Q: The target is a helix-turn-helix domain protein from Eubacteriaceae.

Target sequence: MKEKSPSVWDIITPMEAAELLHMSRNSIYKLIHSDNTFPAVQAGNKWLIYKAKIPDWFEQKMACKQRHV

Starting nanobody, numbered sequentially along the chain: QVQLVESGGGSVQAGGSLRLSCAASGSVSSINLMGWFRQAPGKEREGVAALIVKTREPYYANSVKGRFTVSLDNAKNTVYLQMNSLKPEDTALYYCAALRIYLNSRGSLIQNDYWGQGTQVTVSA

Predicted starting complex, target first:
Amino acid sequence: MKEKSPSVWDIITPMEAAELLHMSRNSIYKLIHSDNTFPAVQAGNKWLIYKAKIPDWFEQKMACKQRHV
Amino acid sequence: QVQLVESGGGSVQAGGSLRLSCAASGSVSSINLMGWFRQAPGKEREGVAALIVKTREPYYANSVKGRFTVSLDNAKNTVYLQMNSLKPEDTALYYCAALRIYLNSRGSLIQNDYWGQGTQVTVSA
Repeated sequence: MKEKSPSVWDIITPMEAAELLHMSRNSIYKLIHSDNTFPAVQAGNKWLIYKAKIPDWFEQKMACKQRHV
Repeated sequence: QVQLVESGGGSVQAGGSLRLSCAASGSVSSINLMGWFRQAPGKEREGVAALIVKTREPYYANSVKGRFTVSLDNAKNTVYLQMNSLKPEDTALYYCAALRIYLNSRGSLIQNDYWGQGTQVTVSA
């Protein structure tokens, strides 16, 4: 879905991701901690999110649900 | 609960255009992401286009970039896929999909996916 190298303008905070995705603060942190496929990385004491990879994450999550396990 | 209904599929010759619609109903105010997926016979389902619903920021698979446009009409809760310069390899069953993420009353993260029934697009050479 997306093909880009990340840049500093593609890096967002959990609060910015919550705003972007219409999620609460608690839900975005729960997502980061419970879903290791979500495009987040820990840098020191902070979480950073690769905004540009969110569509790829969505595509992979939805495409995998087609497969019957 | 969310219901998704696609329409607008059909048959066209290569180079033609079609516009798909996906009407969403139910608990639509909390949908985080929506997208279009397609599946051709004998192939895996693949992502075509996606929207971050709140910002309407669009994203496209490389194979359709420049030819397809995804958009959202908030007033009608409807997502569109404008498909131009269609090729025979675009032939597939096209699905609308949505992802809703929320915390339940116990504080557990819930991720619910919703799918339409699909609409067929056929592109003849």

A: Every structure and binding effect described here is computed, not measured.

Q: What does L99→M, in the nanobody's CDR3, do?

A: Predicted affinity is lower than for the starting design, which stays. L99 rests against the target's W57, F58, K61 and M62. Methionine yields no reliable model of the complex, so one can only infer that leucine's branched shape suits this largely hydrophobic patch.

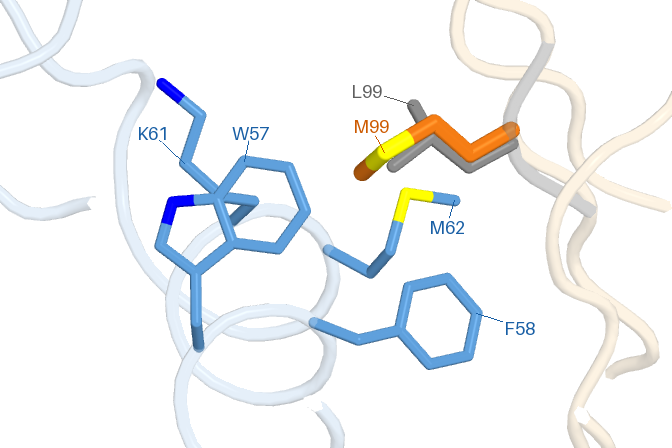
L99→M near target W57, F58, K61 and M62, with the old side chain gray, the new one orange and target residues blue. Throughout, dashed lines are the polar contacts of just the one model drawn; the text counts only contacts that most of the models share.

Q: What about D113→F, also in CDR3?

A: Predicted affinity is much higher, making this the best design so far. Aspartate touched the target's M62 and formed a salt bridge with K65. Phenylalanine gives up that bridge and lies against K61, M62 and K65, while the binder's L99 loses touch with K61 and M62. Lysines have long hydrocarbon stems, and covering these and the methionine probably outweighs an exposed charge pair.

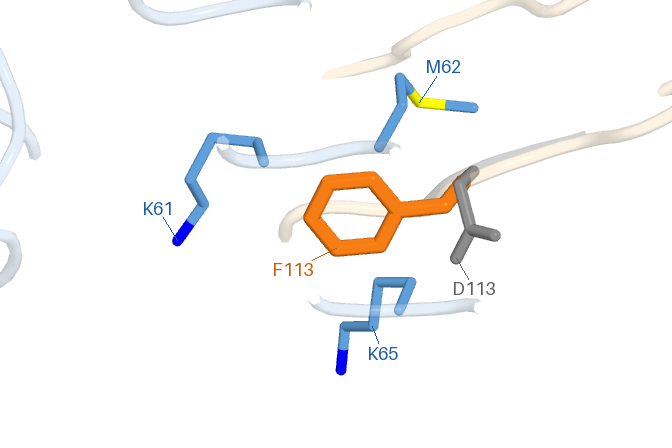
D113→F with target K61, M62 and K65.

Q: And Q111→E, nearby in the loop?

A: Against the best design so far, predicted affinity is about the same, so the mutation is dropped. Glutamine hydrogen-bonds to the target's D35. Glutamate forms a salt bridge with K61 but puts a negative charge beside D35, and the effects may cancel.

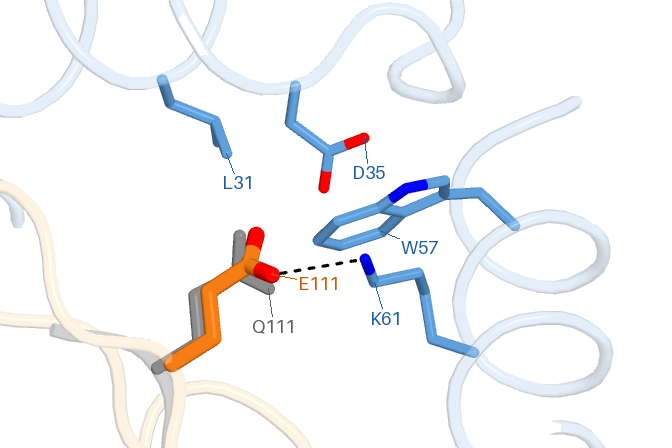
Q111→E with target L31, D35, W57 and K61.

Q: How does K54→Q in CDR2 fare?

A: It has higher predicted affinity and joins F113 in the best design so far. Lysine hydrogen-bonded to the backbone of the target's E19 and touched H22. Glutamine lies against L20 and H22 and hydrogen-bonds to the histidine, suggesting that a shorter, neutral amide fits this spot well.

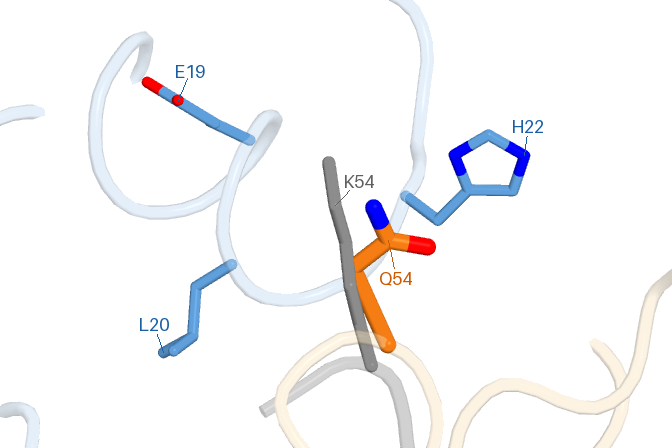
K54→Q with target E19, L20 and H22.

Q: What happens with G107→D in CDR3?

A: Predicted affinity hardly moves, and glycine stays. Aspartate keeps the backbone hydrogen bond to the target's K30, adding a salt bridge to it and a hydrogen bond to N26. These new bonds may only repay the cost of pulling polar groups away from water.

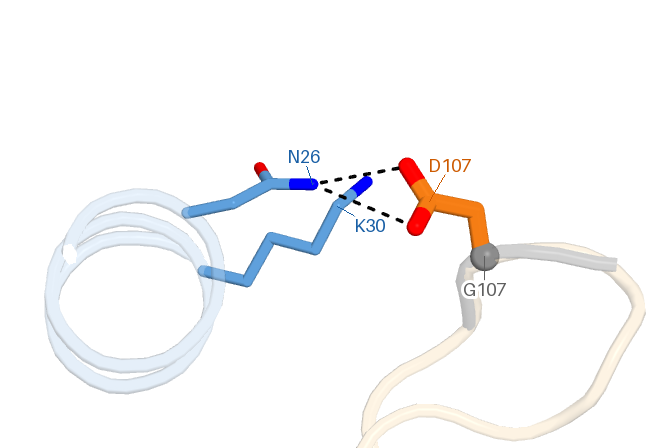
G107→D with target N26 and K30.

Q: Suppose N32→Q in CDR1, Q54→R in CDR2 and R100→E in CDR3 come together?

A: The set leaves predicted affinity essentially unchanged and is not kept. Q32 trades a hydrogen bond to the backbone of the target's L21 for contact with L21 and M23. R54 retains the L20 and H22 contacts and adds a salt bridge and backbone hydrogen bond with E19. Position 100 has no lasting contact either way. Individual gains and losses could be hidden here.

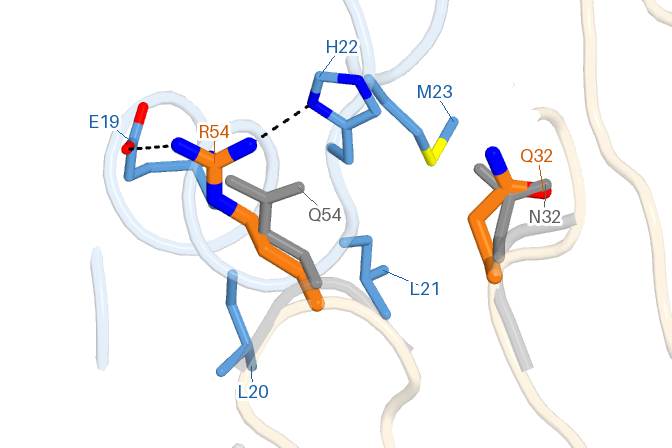
Q54→R and N32→Q with target E19, L20, L21, H22 and M23.

Q: What does G35→V in CDR1 do?

A: Predicted affinity is far lower, so it is discarded. Glycine only grazes the target's F58, and the mutant cannot be placed with confidence. Having no side chain here may leave room for that ring.

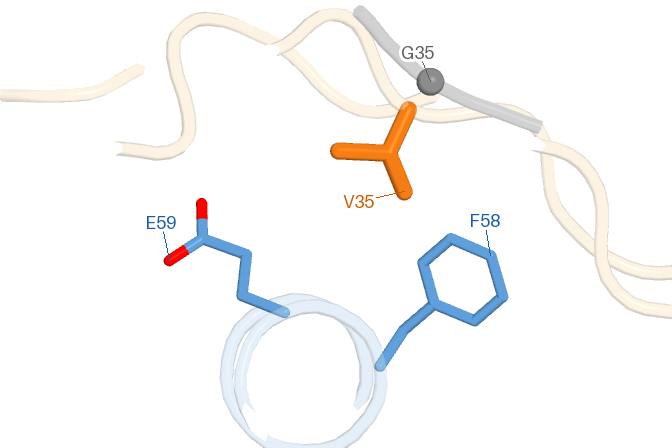
G35→V with target F58 and E59.

Q: And N32→Y on its own?

A: This mutant has much lower predicted affinity and is set aside. Asparagine bonded to the backbone of the target's L21, while tyrosine gives no trustworthy binding geometry. Since glutamine is accommodated, the ring's bulk is a likelier problem than the missing bond.

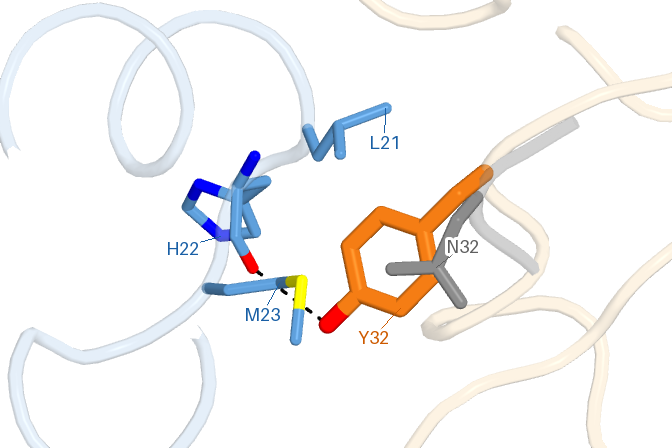
N32→Y with target L21, H22 and M23.

Q: How about L33→I in CDR1, with L109→M and Y114→H in CDR3?

A: Together they give far lower predicted affinity, and none is retained. I33 keeps the target's L21 and F58 but loses W57, which the binder's I101 now touches. M109 keeps K30 and L31 but loses S27. Position 114 just brushes M62 in both versions. A poorer fit where the leucines sat is plausible, though no single mutation can be blamed.

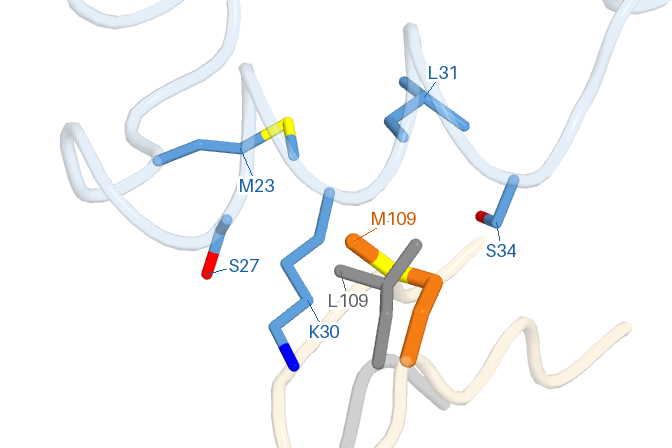
L109→M with target M23, S27, K30, L31 and S34.

Q: What comes of I52→W in CDR2?

A: Much lower predicted affinity, so isoleucine stays. It sits against the target's L20, whereas tryptophan produces no dependable complex. The large indole may simply not fit.

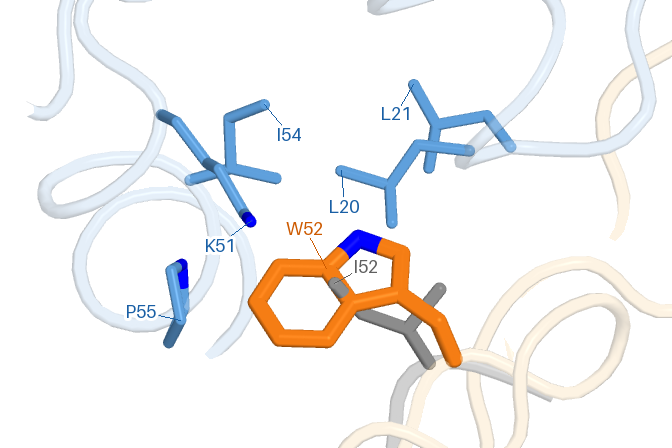
I52→W with target L20, L21, K51, I54 and P55.

Q: And A98→H in CDR3?

A: Predicted affinity is lower, and the mutation is dropped. Alanine lightly brushes the target's F58 and M62, and histidine only M62. Such faint contacts do not explain the loss.

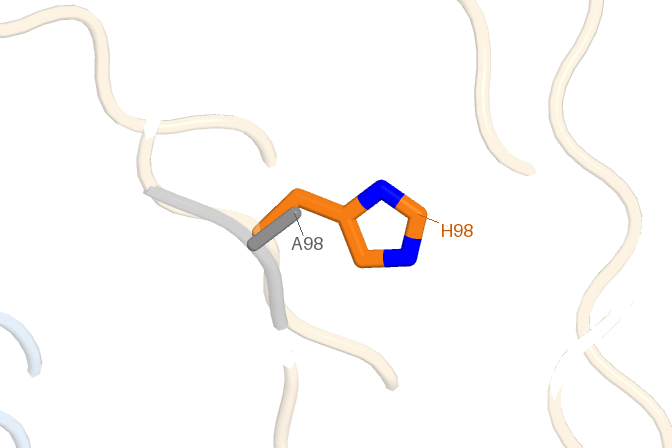
A98→H, with no target residue close enough to be drawn.

Q: What if CDR3 takes A98→F, Q111→V and F113→M?

A: The combination is rejected, with far lower predicted affinity. F98 only skims the target's M62, and V111 loses the hydrogen bond to D35, just reaching K61. M113 touches the same three residues as phenylalanine, and the binder's L99 and I101 even gain contacts. The lost bond, the lost ring or bulk at 98 could each contribute.

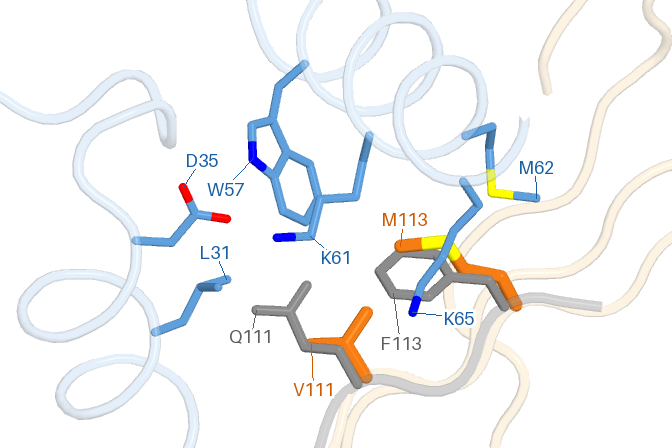
F113→M and Q111→V with target L31, D35, W57, K61, M62 and K65.

Q: What about I52→V, Q54→K and F113→L?

A: Predicted affinity is again much lower, so the best design so far stands. V52 still meets the target's L20, but K54 loses L20 and the hydrogen bond to H22, and L113 no longer reaches K65. Elsewhere, the binder's Q111 gains a bond to K61, while framework R45 stops resting against Q66. Restoring lysine undoes an earlier gain, which probably explains part of the drop.

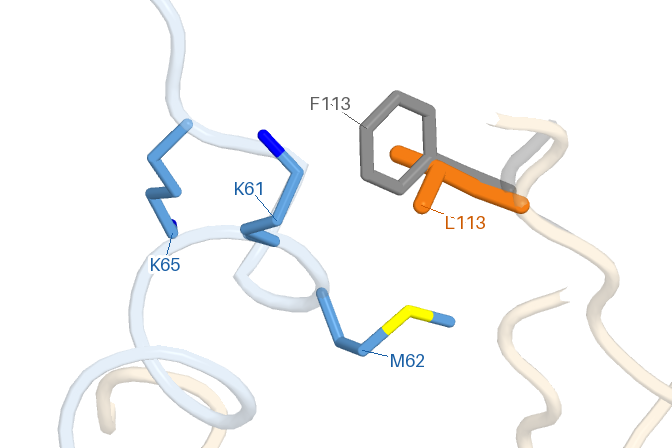
F113→L with target K61, M62 and K65.

Q: How do L33→F, A98→L and CDR3's S108→Q fare together?

A: They leave predicted affinity far lower and are not adopted. F33 adds the target's I54 to L21, W57 and F58. L98 only grazes M62, and position 108 makes no persistent contact before or after. The contacts do not account for this, although crowding at 33 or 98 is possible.

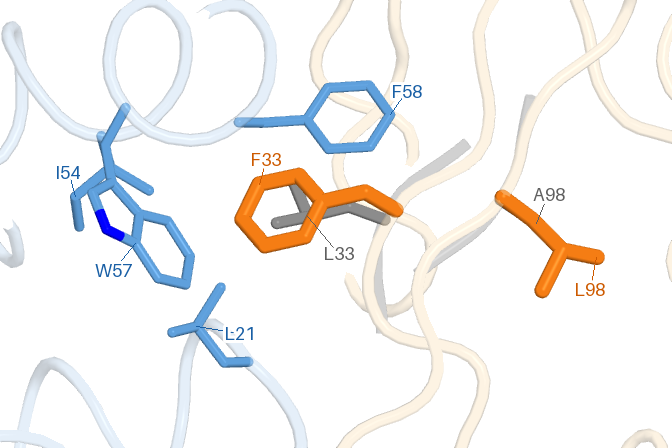
L33→F and A98→L with target L21, I54, W57 and F58.

Q: And Y59→W in CDR2, with G107→N and F113→S?

A: For this mutant, predicted affinity is much lower, so it is discarded. W59 reaches the target's I54 as well as P55, and N107 adds a hydrogen bond to N26. Small, polar S113 keeps only M62, and the binder's R45 loses its packing against Q66. Uncovering the lysine stems is a likely cost, but it is not isolated here.

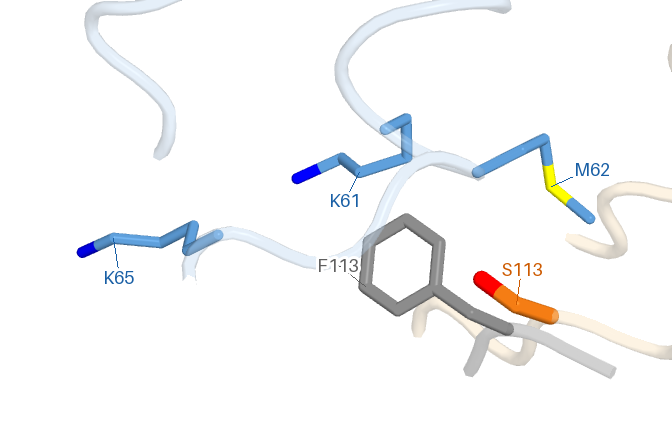
F113→S with target K61, M62 and K65.

Q: What does L103→N in CDR3 do?

A: Lower predicted affinity rules it out. Leucine lies across the target's N26, S27 and K30. Asparagine instead hydrogen-bonds to S27 and K30, and the binder's R45 again loses its packing against Q66. Even this polar surface seems to reward nonpolar coverage over new hydrogen bonds.

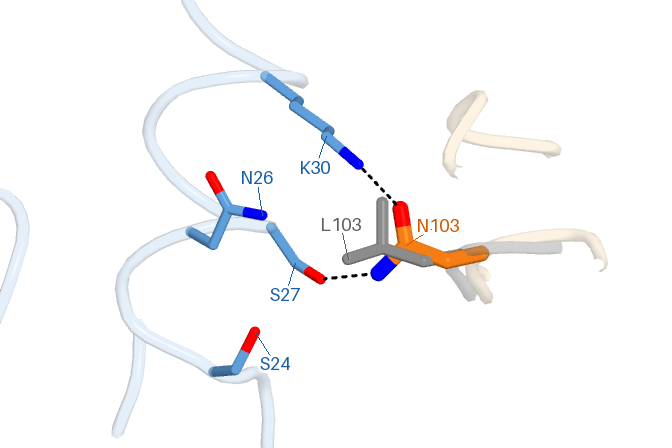
L103→N with target S24, N26, S27 and K30.

Q: What about N32→Q, CDR2's P58→A and S108→N?

A: Predicted affinity is higher, and all three enter the best design so far. Q32 again swaps its backbone bond for contact with the target's L21 and M23, while the binder's L33 loses L21. Binder positions 58 and 108 make no sustained contact before or after. Glutamine is the visible interface change, but it also appeared in a set that gained nothing, so credit belongs to the combination.

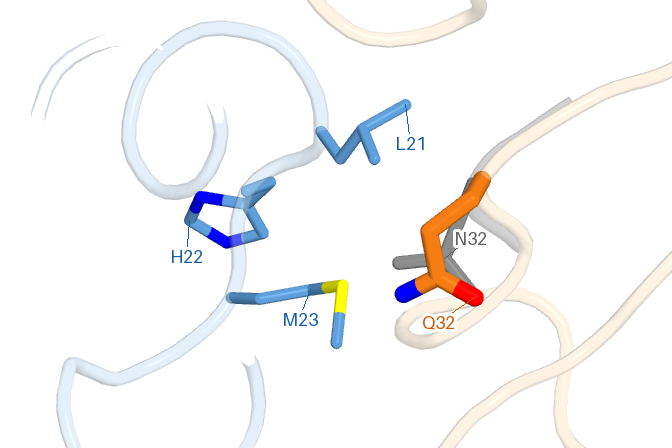
N32→Q with target L21, H22 and M23.

Q: And L99→D?

A: Predicted affinity is far lower, so leucine remains. It sits against the target's W57 and F58, and aspartate yields no credible complex. Burying a charge against those rings would be costly, and the methionine result suggests that shape matters too.

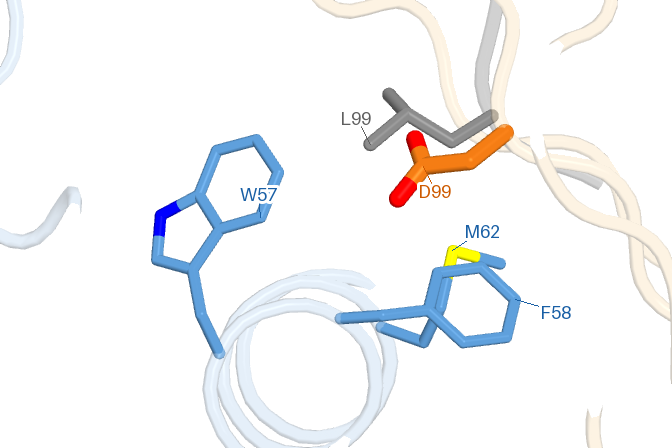
L99→D laid onto the earlier design's pose, with target W57, F58 and M62.

Q: Which design comes out best overall?

A: The one carrying N32→Q, K54→Q, P58→A, S108→N and D113→F. Its predicted affinity is much higher than the starting design's, and its interface is modelled with confidence.

Final sequence: QVQLVESGGGSVQAGGSLRLSCAASGSVSSIQLMGWFRQAPGKEREGVAALIVQTREAYYANSVKGRFTVSLDNAKNTVYLQMNSLKPEDTALYYCAALRIYLNSRGNLIQNFYWGQGTQVTVSA

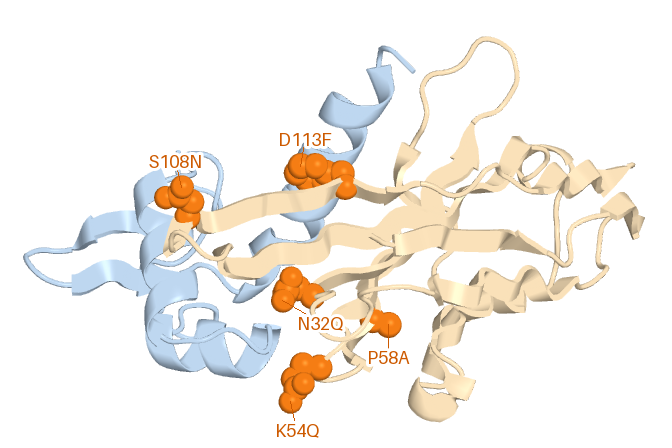
The whole final complex, with the target pale blue, the binder pale orange and side chains that differ from the start as orange spheres.

Q: What does this target want from a binder?

A: The predictions favor well-fitted hydrophobic coverage of its helices. The binder's L33 and L99 meet the target's W57 and F58, framework F37 and W115 meet M62, and I52 meets L20. The clearest gain comes from phenylalanine at binder position 113, across the target's K61, M62 and K65. Leucines at 103 and 109 cover the region around the target's S27 and K30.

At the edges, the predictions favor neutral glutamine at 54, beside the target's L20 and H22, and accept it at 32. The binder's R45, G47, E57 and Q111 supply polar links to the target's Q66, E59, K51 and D35, respectively, though those positions are mostly untested.

They disfavor added bulk at binder positions 35, 52 and 98, tyrosine at 32, methionine or aspartate at 99, and asparagine at 103. Added salt bridges bring no clear gain in predicted affinity.